# Designing a minibinder for a Bacteroides single-stranded DNA-binding protein

The target is single-stranded DNA-binding protein from Bacteroides heparinolyticus.

Target sequence: MLQFQIIGNLGSDAELKEGENKKSYISFSVAHTEHSGLNNAEKTIWVSVWWYGGTEKMLEYLKKGTKVFVSGRAKVTAYLDKDKAAQPGITVFAFVVELCGKKVGISDPEK

Starting minibinder: SERRYYLAEPFPDGGFLFMDLRTGEYVSSKEFFRLYEKDPNVDPVAEDEEVEELVRRAYREYKAQ

Modelled complex:
């Protein structure tokens, strides 16, 4: 098993997609930016998330820039970039997606 | 009435495991097909059409036993 966790921000609004098996899932990309070294260098890691457990109503919360925690099964592939260098492609089949943003609404029943 | 999705993972030795996409836990193909046969809310999903076809074939073989 290859489990993967990431905290990052959505690169675009999440979309409801349907595969050829007619099973739908929520699809989005997540960017994680790391600051490394004393030179304050930044490195951004992108993953694709396929979330079959999510309901369609979650789409209104999963907008570009939303901060999320994602945990799931990773699939790692290789592709060649424009310079013929191999690069990893990472897809996470999620079993946890949690919003890290604050609720800004009012009616939060603390029941 | 909530659907339960399991991610199919074929192995080079010809076996399958299925990951419960709610928990991250794996089950054997035999256990998955037993669940799938009995519970209309249980479904397999696959990363691509090739794996999807392999799952369909494996299920046909399971039912033919």
């Amino acid at each position: 098993m290859l489990q993967f966790q990431i905290i990052g921000n959505l690169g675009s609004d999440a979309e409801l997609k349907e595969g050829e098996n007619k099973k739908s899932y929520i699809s989005f990309s997540v960017a994680h930016t790391e600051h490394s070294g004393l030179n304050n260098a930044e490195k951004t890691i992108w993953v694709s998330v396929w979330w079959y457990g999510g309901t369609e109503k979650m789409l209104e919360y999963l907008k570009k820039g939303t901060k999320v925690f994602v945990s799931g099964r990773a699939k790692v592939t290789a592709y060649l970039d424009k310079d013929k260098a191999a690069q990893p492609g990472i897809t996470v089949f999620a079993f946890v997606v949690e919003l890290c943003g604050k609720k800004v609404g009012i009616s939060d029943p603390e029941k | 009435s909530e659907r339960r999705y399991y991610l199919a993972e074929p192995f080079p030795d010809g076996g399958f495991l299925f990951m419960d996409l709610r928990t991250g836990e794996y089950v054997s193909s035999k256990e998955f097909f037993r669940l799938y046969e009995k519970d209309p809310n249980v479904d397999p999903v696959a990363e691509d059409e090739e794996v999807e076809e392999l799952v369909r074939r494996a299920y046909r073989e399971y039912k033919a036993q």

All structures and effects here come from computation, not from experiment.

## The binder's sheet and nearby loops

The first candidate carries M19V, Y26E and D48S, and it ranks far better than the starting design, which has no reliable modelled pose. The binder's Val19 rests against the target's Arg73 and Phe95, while Glu26 forms a salt bridge with that arginine. Ser48 has no lasting partner. A compact hydrophobic group beside a negative charge plausibly suits arginine's long stem and positive tip. All three substitutions carry forward.

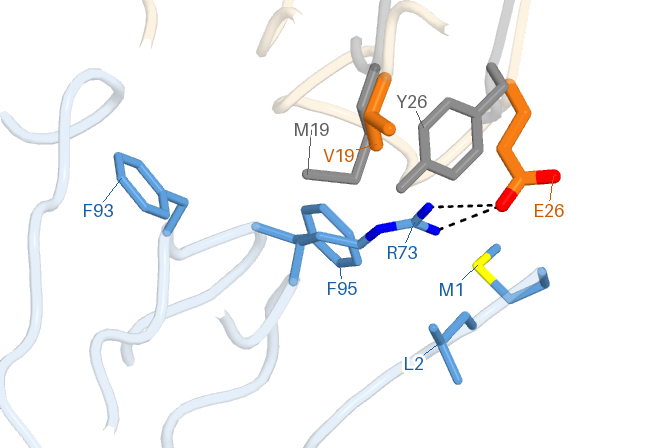
M19V and Y26E near the target's Arg73 and Phe95, with old side chains in gray, new ones in orange and target residues in blue. Each close-up shows one of several predicted models, with close polar atoms joined by dashes; the text goes by what most predictions agree on, which may be fewer bonds.

Adding K30E, P44W and E52D leaves the ranking about level, so they are not kept. The binder's Trp44 retains proline's backbone hydrogen bond to the target's Lys23, and Asp43 trades packing on that lysine for a salt bridge. The shorter Asp52 loses glutamate's hydrogen bond and packing with the target's Asn21, and position 30 makes no regular contact. Gain and loss may cancel.

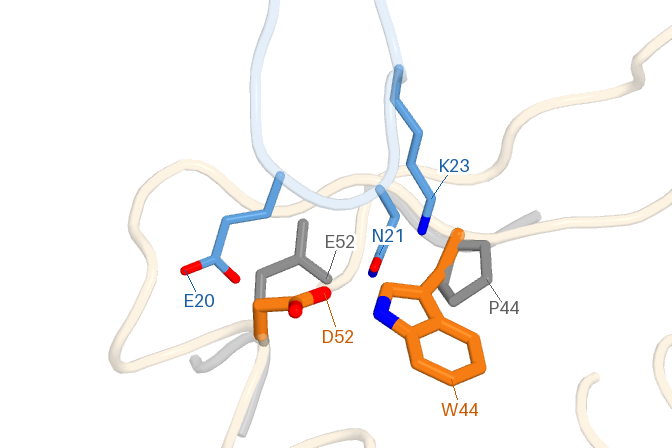
E52D and P44W beside the target's Glu20, Asn21 and Lys23.

R3P, P44W and E47D together are predicted to bind more tightly, and become part of the best design so far. The binder's Asp47 keeps glutamate's salt bridge to the target's Lys75 and now also lies against Trp50 and Phe93. Pro3 has no regular contact, and Trp44 again preserves the backbone bond.

Elsewhere, the binder's Asp43 pairs with the target's Lys23, Val45 leans on that lysine, and Glu52 settles against the target's Glu20. The binder's Leu7 and Glu9 stop packing on Arg73, and Glu9 loses its bridge to Lys75. The closer fit around Asp47 and Lys23 may outweigh those losses.

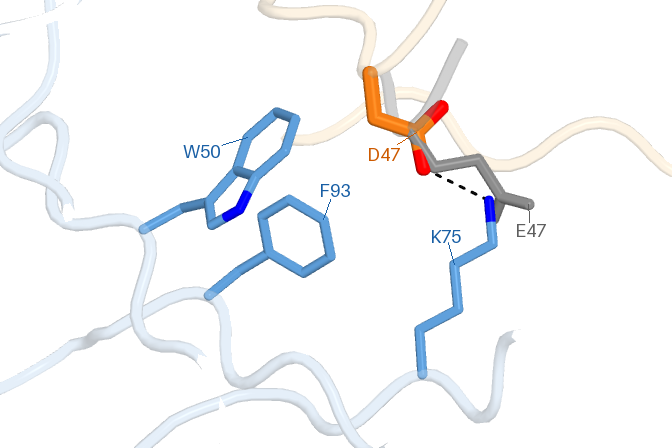
E47D with the target's Trp50, Lys75 and Phe93.

## Around the target's aromatic residues and Arg73

The next candidate, with L7I, R22S and E52N, ranks far worse. No dependable pose remains, so only the earlier contacts offer clues: the binder's Leu7 sits on the target's Phe93, Arg22 grazes Phe95, and Glu52 touches Glu20. Isoleucine branches closer to the backbone and may fit the ring less well, but any of the three could be responsible.

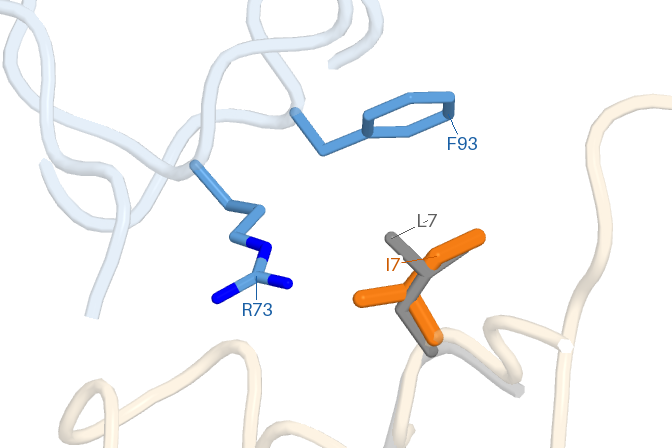
L7I near the target's Arg73 and Phe93.

The calculation strongly disfavors Y5Q with R22L, and the binding mode becomes uncertain. In the best design so far, the binder's Tyr5 lies against the target's Lys23 and Tyr52, offering a flat surface that glutamine lacks. Losing Arg22 may also matter despite its marginal contact, since the previous candidate replaces it too.

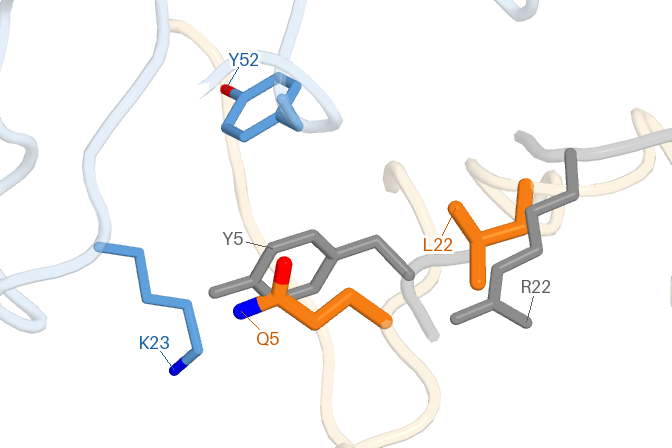
Y5Q and R22L, shown with the target's Lys23 and Tyr52.

L7F plus D47W is predicted to be very damaging, with no clear placement on the target. Both original residues touch the target's Phe93, so two larger rings could crowd that spot. Tryptophan also cannot replace Asp47's salt bridge to the target's Lys75.

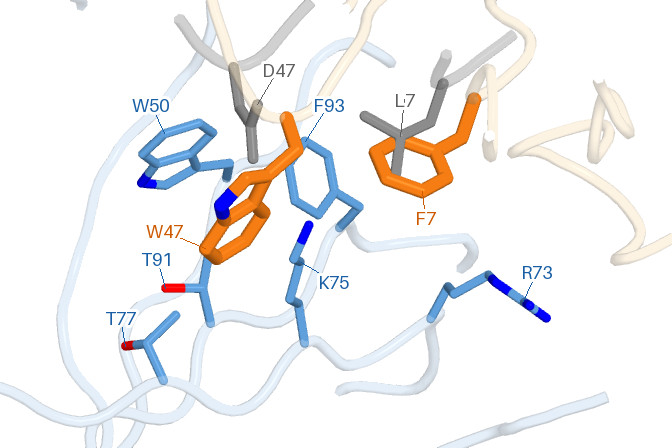
D47W and L7F among the target's Trp50, Arg73, Lys75 and Phe93.

With E9Q, G24P and E26S, predicted binding is much weaker and the pose is unresolved. The binder's Glu9 and Glu26 both form salt bridges with the target's Arg73, which neutral replacements cannot do. Proline may also strain the strand at Gly24, a residue that only brushes the target's Met1 and Phe95.

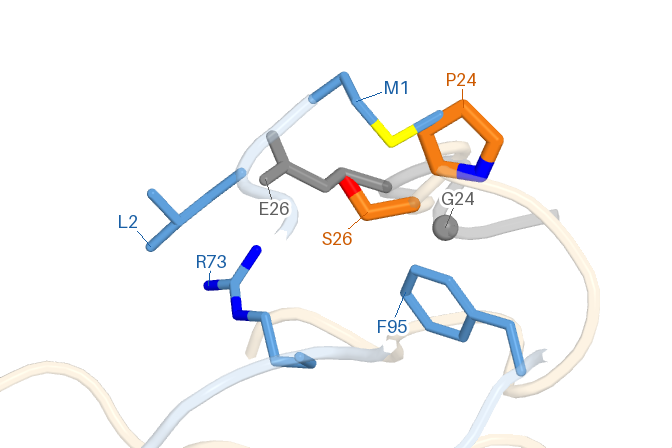
G24P and E26S overlaid on the earlier pose, near the target's Met1, Arg73 and Phe95.

## Near the target's Gly53 loop and N-terminus

E2M and K30E make a candidate that ranks better, and both are retained. Where glutamate has no stable contact, the binder's Met2 lies against the target's Gly53. Glycine leaves backbone exposed, which a flexible, nonpolar side chain can cover. Position 30 still has no partner, making methionine the likelier contributor, though it is not tested alone.

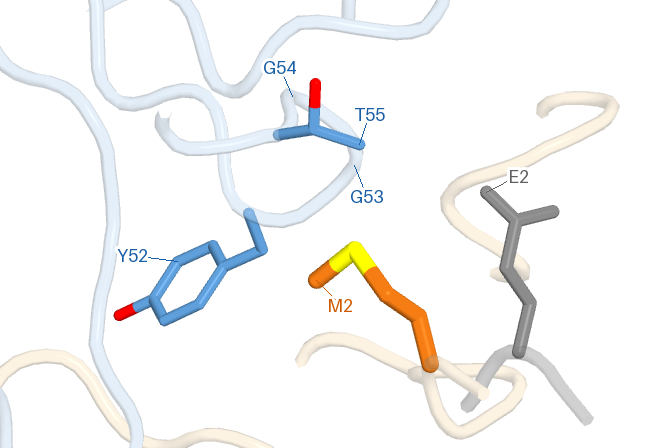
E2M beside the target's Tyr52, Gly53, Gly54 and Thr55.

Combining M2F with V19H is heavily disfavored and yields no trustworthy pose. A rigid phenylalanine may follow the target's Gly53 loop less well than methionine. Histidine, meanwhile, puts a larger, polar ring where the binder's Val19 meets the target's Arg73 and Phe95.

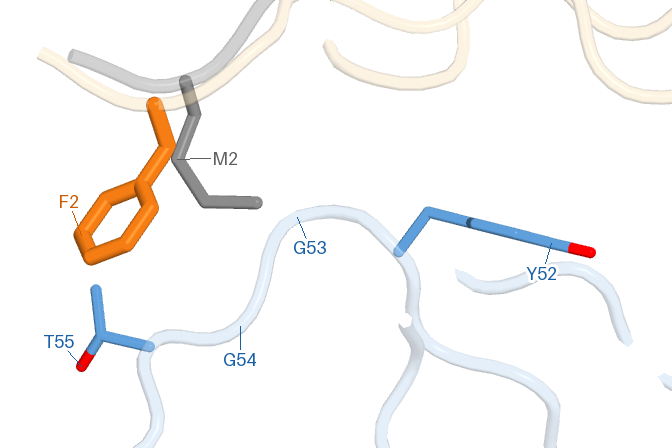
M2F by the target's loop from Tyr52 to Thr55.

E9H, L21H and D43K rank much worse, again without a settled complex. They remove the binder's acidic partner for Arg73 at position 9, the leucine against the target's Tyr52 and Phe95, and the aspartate paired with the target's Lys23. Lysine at 43 could repel its former partner.

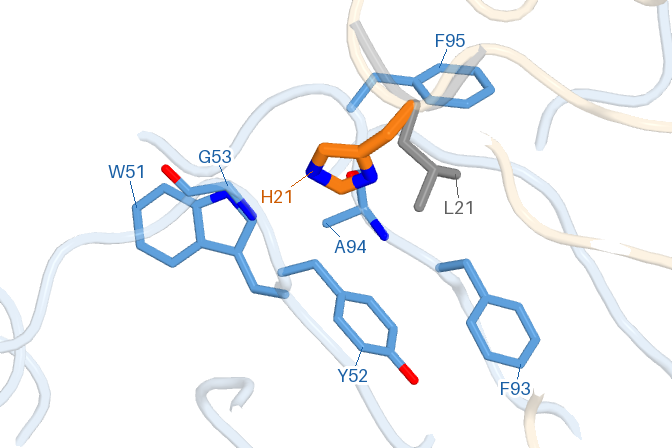
L21H superimposed on the earlier pose, near the target's Tyr52, Phe93 and Phe95.

The pair E25R and L54R is predicted to be advantageous and joins the best design so far. The binder's Arg25 just reaches the target's Met1, where glutamate has no regular contact, and position 54 has no steady partner before or after. The contacts do little to explain this gain.

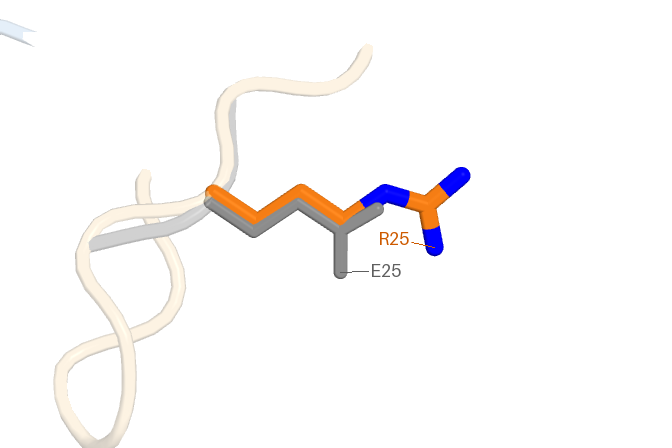
E25R, with no target residue close enough to be drawn.

## The binder's helices and adjoining sheet

K38N with E52D is predicted to bind much more weakly, and the model cannot place it reliably. The binder's Lys38 has no consistent target contact, whereas Glu52 rests on the target's Glu20. Aspartate has less reach and forms helices less readily, although it is tolerated in the second candidate, on a different background.

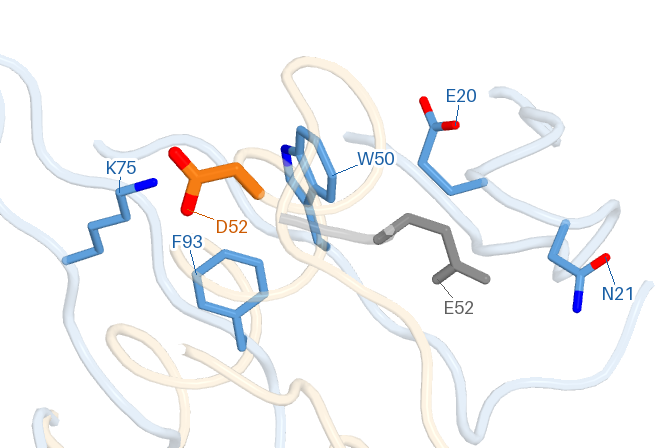
E52D laid onto the earlier pose, near the target's Glu20 and Asn21.

A candidate bearing F11L, E37P and E52D also ranks far worse and lacks a convincing pose. Neither Phe11 nor Glu37 of the binder regularly touches the target, but proline could disrupt the first helix. Position 52 is again shortened.

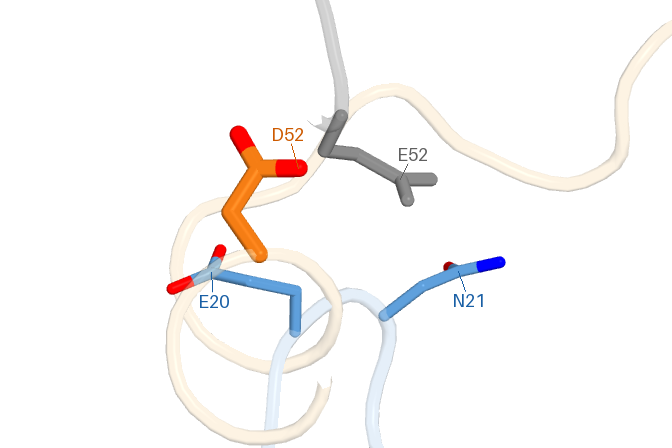
E52D placed on the earlier pose beside the target's Glu20 and Asn21.

K38A and E61A are predicted to be tolerated, with essentially no change, and are not adopted. Neither helical position engages the target before or after, and alanine suits helices.

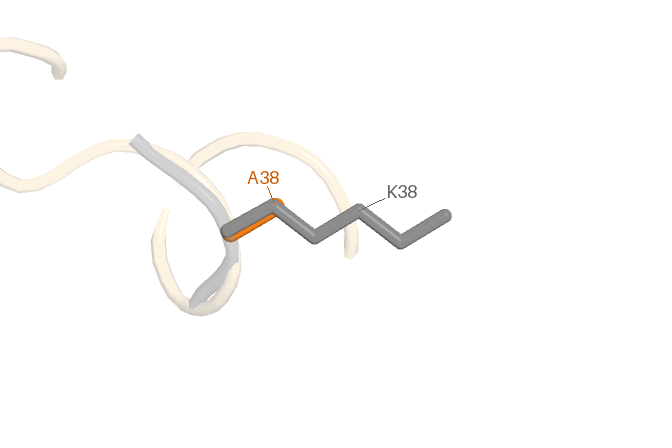
K38A, with no target residue near enough to show.

The calculation sharply disfavors F16L with E52D, leaving the pose in doubt. The binder's Phe16 has no steady target contact, though it might support the fold. E52D is common to all three poorly ranked candidates since the last gain, which casts suspicion on it here without isolating it.

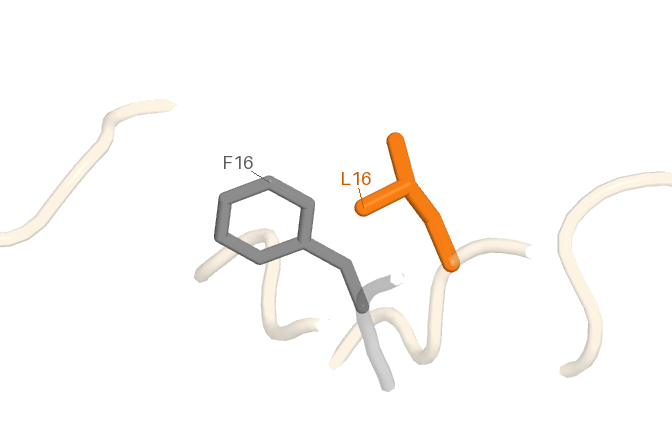
F16L overlaid on the earlier pose, with no target residue in drawing range.

A46V, E52M and R56W rank far worse, although a pose survives. The binder's Val46, like the alanine, only skims the target. Met52 shifts from the target's Glu20 to Asn21, and Trp56 loses arginine's hydrogen bond to Asn21. The binder's Glu49 gives up its backbone hydrogen bond to Glu20 and sits near that like charge. These changes seem to outweigh new contacts from the binder's Met2 to the target's Gly54 and from Trp44 to Asn21.

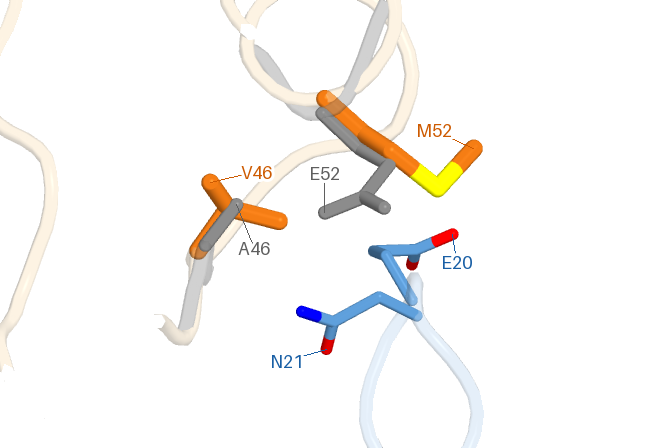
A46V and E52M next to the target's Glu20 and Asn21.

M2E, V19L and W44F are predicted to be severely damaging, and no reliable pose emerges. Glutamate undoes the binder's nonpolar contact with Gly53, and leucine adds bulk where Val19 meets the target's Arg73. Position 44 bonds to the target's Lys23 through the backbone, so the contacts do not explain any effect of phenylalanine.

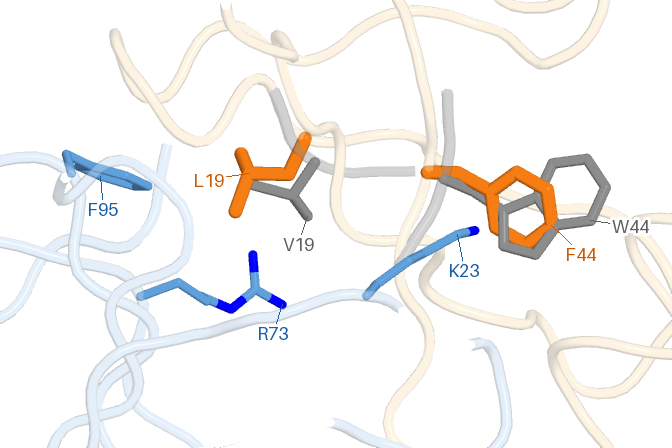
V19L and W44F with the target's Lys23, Arg73 and Phe95.

## The complete interface

The best design overall is the candidate that adds E25R and L54R. It also carries E2M, R3P, M19V, Y26E, K30E, P44W, E47D and D48S, ranks far better than the start, and has a confidently predicted interface.

Final sequence: SMPRYYLAEPFPDGGFLFVDLRTGREVSSEEFFRLYEKDPNVDWVADSEEVEERVRRAYREYKAQ

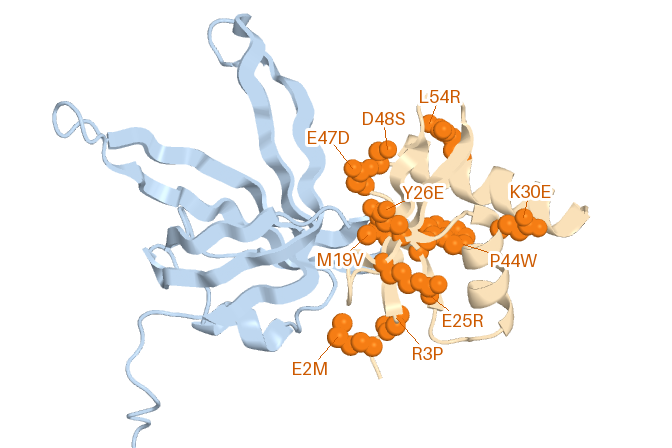
The final complex, with the target in pale blue, the binder in pale orange and side chains that differ from the start as orange spheres.

The predictions favor acidic binder residues facing the target's positive charges: Glu9 and Glu26 for Arg73, Asp43 for Lys23, and Asp47 for Lys75, where it also fits against Trp50 and Phe93. Among these they favor closely fitted packing, with Val19 on Arg73, Leu7 on Phe93, Leu21 on Tyr52 and Phe95, Tyr5 and Val45 on Lys23 and Tyr52, and flexible Met2 on Gly53.

Along the target's stretch from Glu20 to Lys23, the favored design has backbone hydrogen bonds from binder positions 44 and 49, with the long, polar Glu52 and Arg56 reaching Glu20 and Asn21.

Because substitutions always come in groups, individual effects remain inferences. With that caveat, the calculations argue against removing the paired acids, enlarging the side chains at 7, 19 or 47, placing polar residues at 5 or 21, replacing Arg22, or shortening Glu52 in this arrangement.